User: The target is the UPF0102 protein MARGE09_P2121 from Marinagarivorans: MTSRDTGAAAEQLAKHFLEQQGFSFVAENYHCPQGEIDLVFKRQQQWLFVEVKNRKNTHFGTPAEWVTKTKQRKIILSTQHFIAERAVPSSAQIRFDVIGIINLEASSIEWIQNAFLAN

The starting design is an 84-residue minibinder: DDDDPNETPEERRERRRRLRAEYGSPESLAFYARPGVRFHQRLTYQILQYLAAGELTPEQAADKLELVTAAYRDQNAFLAELAQ

Folding the sequences together gives this model.
């Protein structure tokens, strides 16, 4: 399985997981000049901007620690772009989540809610 | 009439053409230039609410605020580059 196939598979696992948690799918693979967002979900007033990380084996640390500060800034700017382009309501609460997956195994999913702003 | 002295006239014209294709209408430029301040304020408010609720220590809140501020500075640098 290629690196691209592995990334796409991980994103589909995360998408299915969030749907099972009762979130509504909004978008996947959003691109803009300043970066990209893997998945966008919402429920009520909460809007989730999700980074998906897949690793081959267990490393020390949480999936949130796997996302560099530079990547976090790019996701924030991409979210700003998304909000403007898609007219996301001003009442929306913005959340940045990280989903970590090991070896494409759904049982390994670790969901770090609000990873950038609260965790 | 361009700001980059190392850029050839042809390169400047092509760069400006690409930027206009992406951000070219006055509406598009206003749209992307203005939301940065409001978005920064919105995320800052959320972080301060987490601090007030006891979900963050003052040190954690400072780190999160610096992240949001650094992203805002990145946006301003991007917009300044468009103006060159």
């Amino acid at each position: 399985m290629t690196s691209r196939d592995t990334g796409a598979a991980a994103e589909q696992l995360a998408k299915h997981f969030l749907e099972q948690q009762g979130f509504s799918f909004v978008a996947e693979n959003y691109h803009c000049p300043q970066g990209e967002i893997d998945l966008v979900f919402k429920r009520q007033q909460q809007w989730l901007f999700v980074e998906v990380k897949n690793r081959k084996n267990t490393h020390f640390g949480t999936p949130a620690e796997w996302v560099t500060k530079t990547k976090q800034r790019k996701i924030i700017l991409s979210t700003q772009h998304f909000i403007a382009e898609r007219a996301v309501p001003s009442s929306a609460q913005i959340r940045f989540d990280v989903i970590g997956i090991i070896n494409l195994e759904a049982s390994s999913i670790e969901w770090i809610q609000n990873a950038f702003l609260a965790n | 009439d361009d700001d980059d002295p190392n850029e050839t006239p042809e390169e400047r014209r092509e760069r400006r053409r690409r930027l206009r294709a992406e951000y070219g209408s006055p509406e598009s430029l206003a749209f992307y230039a203005r939301p940065g301040v409001r978005f920064h304020q919105r995320l800052t408010y959320q972080i301060l609410q987490y601090l007030a609720a006891g979900e963050l220590t003052p040190e954690q809140a400072a780190d999160k605020l610096e992240l949001v501020t650094a992203a805002y500075r990145d946006q301003n640098a991007f917009l300044a580059e468009l103006a060159q």

How does it sit?

Expert: Every structure and outcome here is computed, and none is measured. The binder's second and third helices make most of the interface. Binder F39 rests among target I76, T79, Q80, I83 and I94, while A71 faces target R73, I76 and L77. Binder Y50 and K64 hydrogen-bond to the target's C-terminal loop.

User: How would E to R at position 22, K to I at position 64 and F to H at position 78 change engagement?

Expert: They are predicted to weaken it greatly, so the starting design remains the parent. No reliable placement emerges, leaving the cause uncertain. Binder E22 has no stable contact, but F78 touches target P33 and Q34, and K64 bonds to the backbone of target F116 and N119, which an isoleucine side chain cannot do.

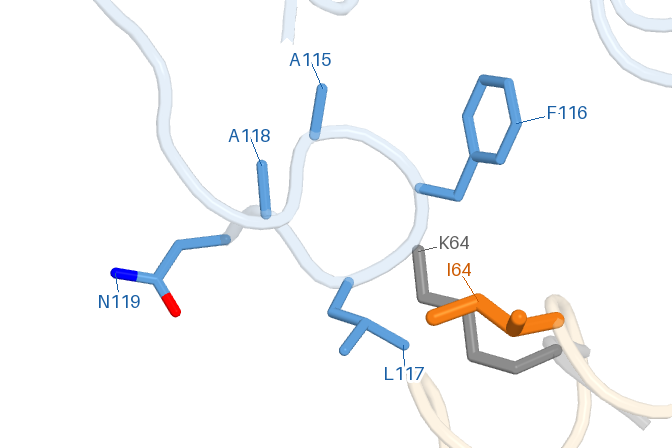
K to I at position 64 near target F116, L117 and N119, with old side chains gray, new ones orange and target residues blue. Dashes in these pictures mark polar contacts in a single prediction; the description keeps to bonds found in a majority of the models.

User: What's the effect of P to Q at position 35, R to L at position 42 and Q to Y at position 75?

Expert: Positive, by prediction, and this variant becomes the parent. Binder Q35 still touches target A84. L42 gives up arginine's backbone bonds to target P89 and S90 but stays against I94. Y75 trades a hydrogen bond to target Q34 for broader contact along L77, Q80 and H81. No single swap can take the credit.

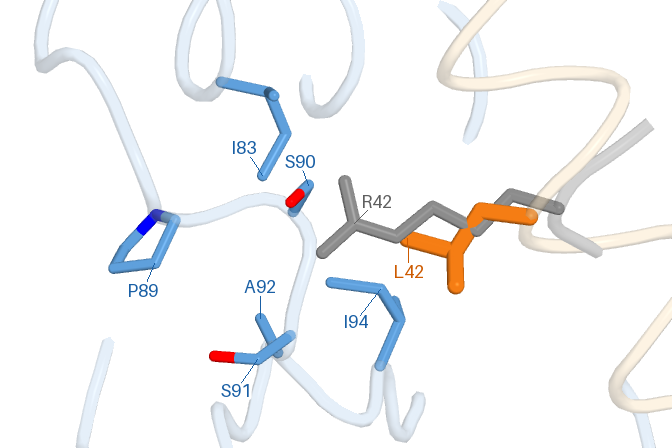
R to L at position 42, near target P89, S90 and I94.

User: Should A to F at position 71 with D to G at position 74 keep, gain or lose binding?

Expert: It is expected to lose a great deal. Binder F71 adds target R73 to alanine's I76 contact, but G74 forfeits the salt bridge to R73 and contact with target Q34 and L77. Glycine may also loosen the third helix.

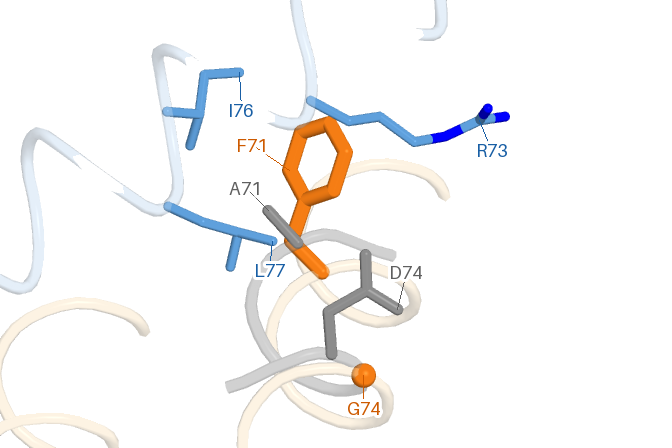
A to F at position 71 and D to G at position 74, beside target R73, I76 and L77.

User: What's your verdict on F to A at position 31 and V to Y at position 68?

Expert: Unfavourable; modelled binding falls sharply. Binder A31 loses a faint contact with target A84, while Y68 meets target I76, which valine only grazes. Binder I47 comes away from target L117, so the bulky ring may be displacing the second helix.

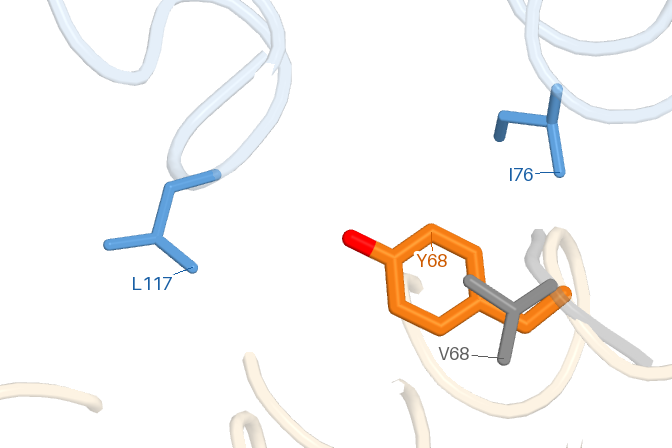
V to Y at position 68, near target I76 and L117.

User: Would R to N at position 38, Y to M at position 50 and A to D at position 71 be preferred over the parent?

Expert: No, the parent is predicted to bind far better, and the variant's placement is too uncertain to read. Binder R38 is peripheral, but methionine removes the ring lying against target N114, L117 and A118, and aspartate would put a charge beside the target's hydrophobic I76.

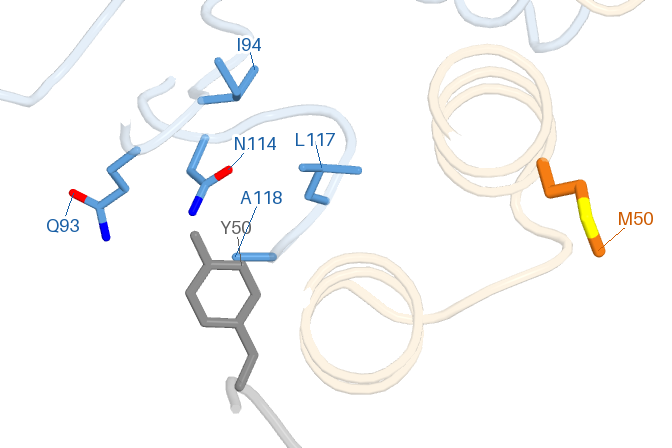
Y to M at position 50, laid onto the parent's pose, near target N114, L117 and A118.

User: True or false: F to Y at position 39 with Y to N at position 50 changes binding very little.

Expert: False; predicted binding deteriorates. Binder Y39 bonds to the backbone of target I76 but leaves I94. N50 bonds to the backbone of target L117 but loses the ring's contacts. New hydrogen bonds apparently fail to repay the lost nonpolar contact.

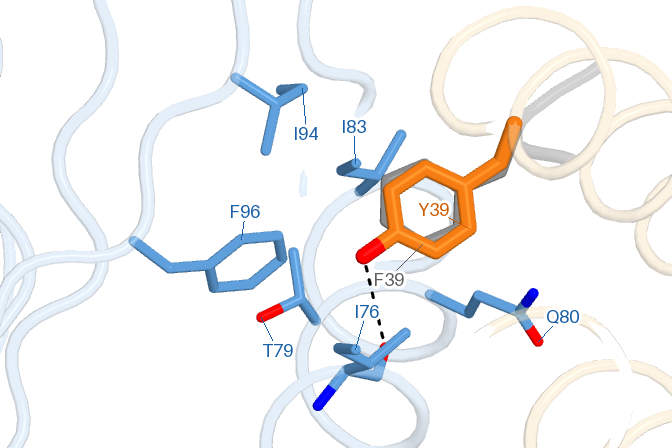
F to Y at position 39, among target I76, T79, I83 and I94.

User: What would L to Y at position 56 and K to E at position 64 do to engagement?

Expert: They weaken it greatly in the prediction. Binder Y56 extends leucine's contact with target A118 into backbone bonds from L117 to N119, and E64 forms a salt bridge with target K69. However, lysine's bonds to target F116 and N119 disappear, as does binder Y50's bond to N114. Both swaps at 64 remove a hydrogen-bond donor that may matter.

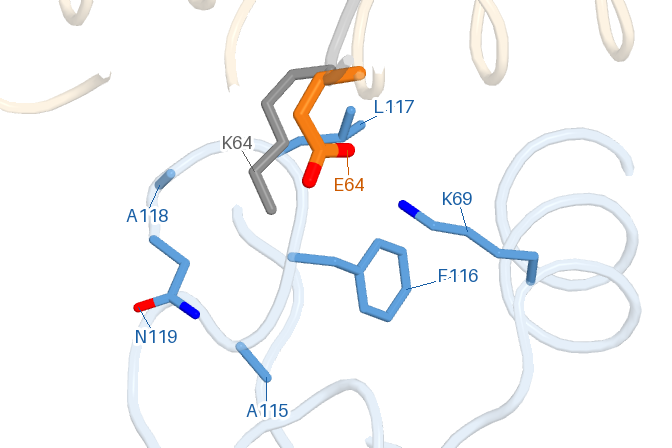
K to E at position 64, near target K69, F116 and N119.

User: What's the effect, of L to P at position 19 and Q to P at position 35?

Expert: Neutral, as computed, so the parent stays. Binder P19 drops leucine's contact with target P33, while the restored P35 touches target A84 just as glutamine does. Neither L19 nor Q35 looks essential.

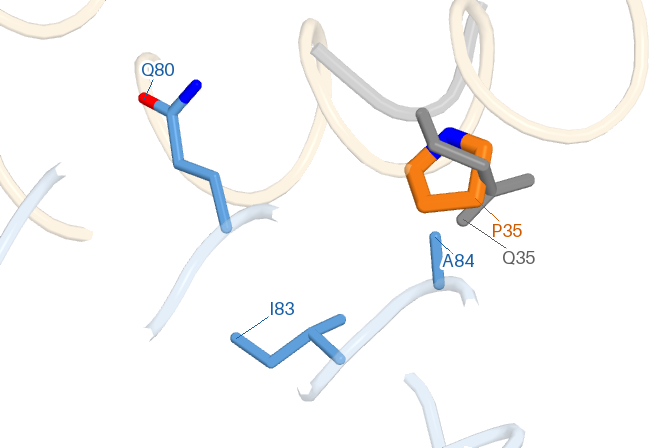
Q to P at position 35, beside target Q80, I83 and A84.

User: Is binding kept, gained or lost with Q to Y at position 46, L to W at position 56 and L to T at position 67?

Expert: Much is expected to be lost. Binder Y46 keeps the backbone bond to target I94 but leaves Q93, and W56 shifts from target A118 to L117. T67 only skims the target helix where leucine touches Q72, R73 and I76, suggesting it is too short.

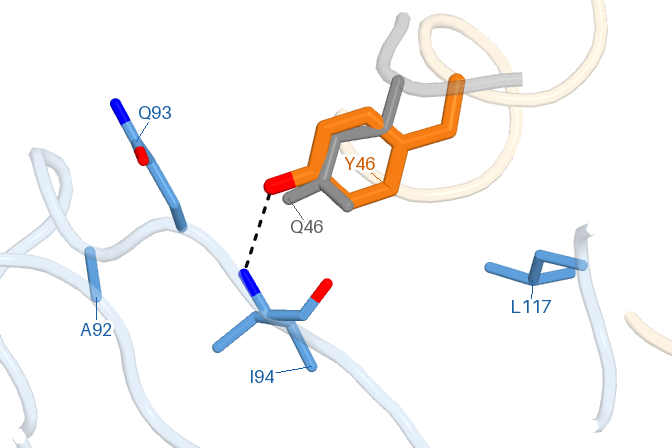
Q to Y at position 46, near target Q93 and I94.

User: How do you judge L to D at position 42, Y to F at position 50 and L to M at position 67?

Expert: Neutral; predicted binding is flat and the parent stands. Binder D42 hardly reaches target I94, while M67 keeps leucine's contacts and adds target K69. F50 loses target N114 but still covers L117 and A118, so the ring probably matters more than its hydroxyl.

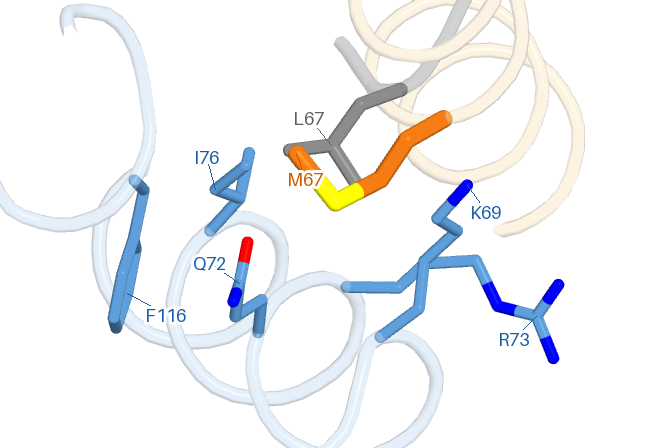
L to M at position 67, beside target K69, Q72, R73 and I76.

User: Would you prefer R to E at position 13, L to R at position 42 and T to S at position 57 to the parent?

Expert: No; neither is predicted to bind better. Binder positions 13 and 57 make no lasting target contact before or after. R42 keeps target I94 and regains S90. With leucine, aspartate and arginine all accommodated, this position seems permissive.

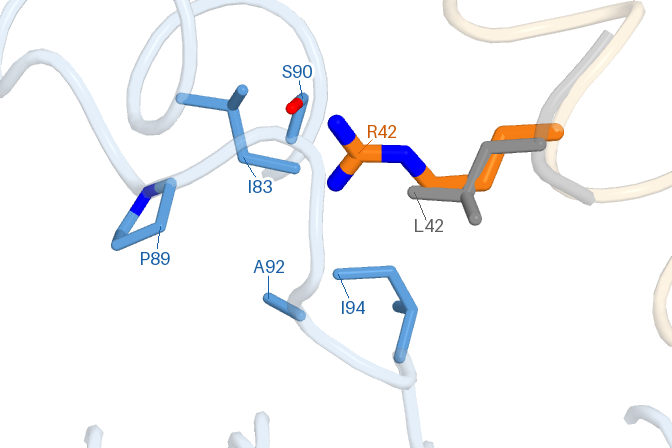
L to R at position 42, near target S90 and I94.

User: True or false: F to T at position 39 with A to M at position 71 makes little difference.

Expert: False; modelled binding deteriorates badly. Binder T39 keeps target Q80 but loses T79, I83 and I94, probably leaving that patch underfilled. M71 reaches target R73 and L77 as well as I76, without rescuing the variant.

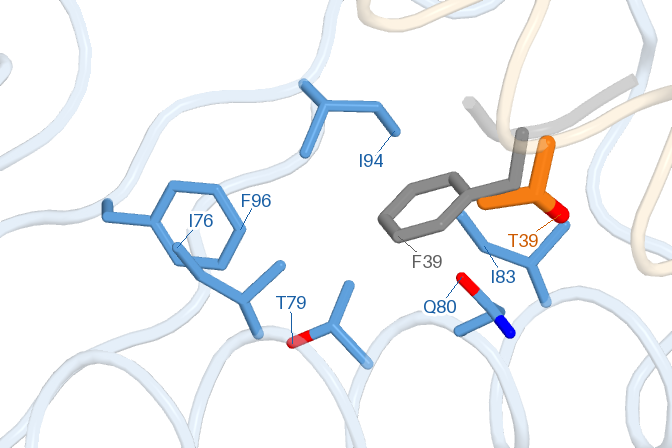
F to T at position 39, among target T79, Q80, I83 and I94.

User: How would F to M at position 39 and A to N at position 71 alter engagement?

Expert: They are predicted to weaken it severely. Binder M39 keeps most of the ring's contacts except target I94, from which binder L43 also separates. N71 bonds to the backbone of target R73, but its extra bulk may hold the helices apart.

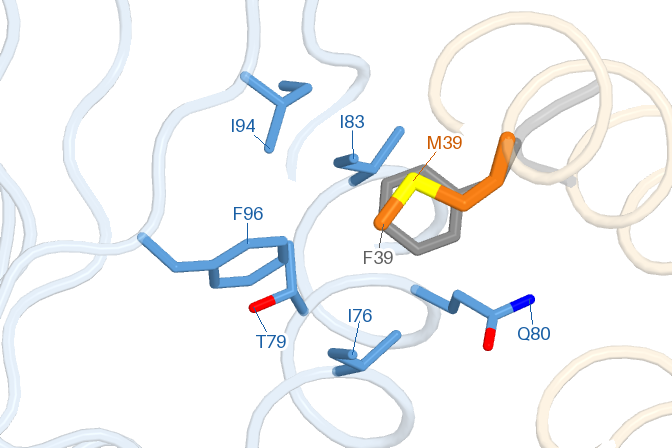
F to M at position 39, among target T79, Q80, I83 and I94.

User: A verdict on the effect of Y to W at position 32 and F to W at position 78?

Expert: Positive, in the prediction, making this the new parent. Binder W32 spans target H81 and A84, where tyrosine reaches only A84. W78 keeps target P33 and Q34 but leaves H81. Binder F39 also regains target I76, and L43 regains target F96. The larger rings may seat the interface better, though their contributions cannot be separated.

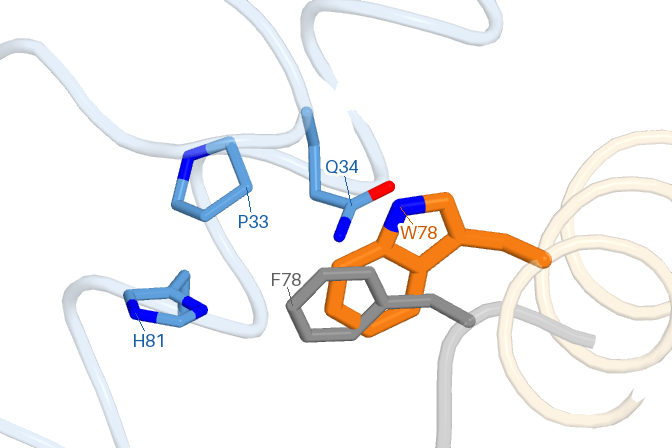
F to W at position 78, near target P33, Q34 and H81.

User: Will D to T at position 1, I to G at position 47 and A to H at position 71 keep, gain or lose binding?

Expert: A large loss is expected. Binder position 1 only brushes the target either way. G47 abandons target L117 and may destabilise the second helix. H71 bonds to target Q80 but leaves R73. Every replacement of binder A71 fares badly, suggesting tight space, although each comes with other swaps.

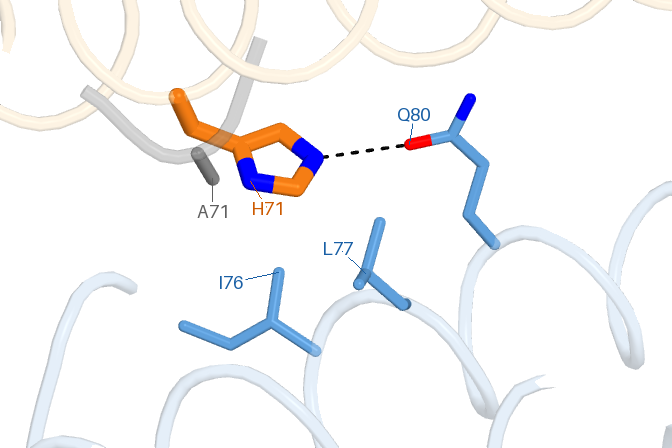
A to H at position 71, with the parent laid onto the new pose, near target I76, L77 and Q80.

User: What verdict do Q to I at position 35 and Y to Q at position 75 get?

Expert: Neutral; computed binding is level, so the parent stays. Binder I35 touches target Q80 as well as A84. Q75 loses the ring's contact with target L77 but hydrogen-bonds to Q34 and Q80, which may compensate.

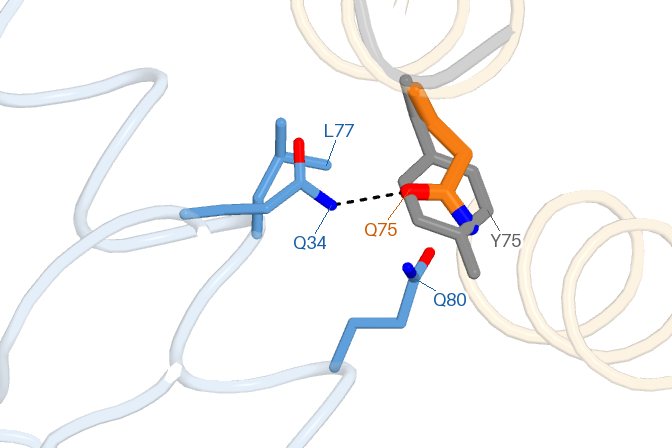
Y to Q at position 75, beside target Q34, L77 and Q80.

User: Which design is best overall, and what does this target want?

Expert: The best carries W32, Q35, L42, Y75 and W78. It has a confidently modelled interface and is predicted to bind far better than the start: DDDDPNETPEERRERRRRLRAEYGSPESLAFWARQGVRFHQLLTYQILQYLAAGELTPEQAADKLELVTAAYRDYNAWLAELAQ

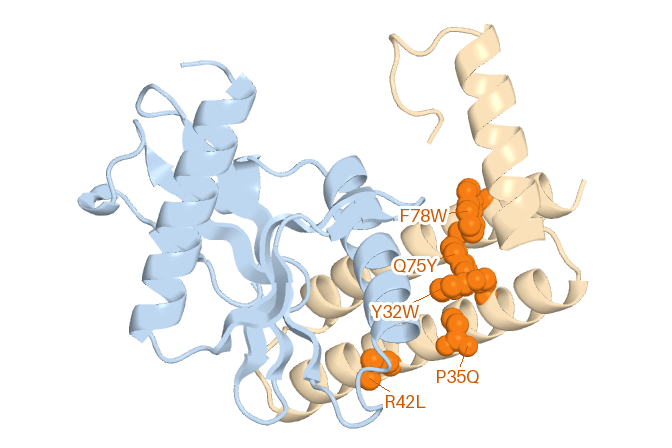
The final complex, with the target pale blue, the binder pale orange and side chains that differ from the start as orange spheres.

Because the swaps come in groups, preferences at single positions are inferences. The predictions favor phenylalanine at binder position 39, between the target's I76–I83 helix and I94, and a small alanine at 71 against that helix. Along the target's C-terminal loop, they favor a hydrophobic side chain at 47, an aromatic ring at 50 and lysine at 64. Leucine or methionine suits 67, aspartate at 74 pairs with target R73, and tryptophans at 32 and 78 together suit the edge around target P33, Q34, H81 and A84. Binder positions 35, 42 and 75 allow variety.

The predictions disfavor bulk at 71 and possibly 68, glycine in the contact helices, and trading well-fitted nonpolar side chains for extra hydrogen bonds.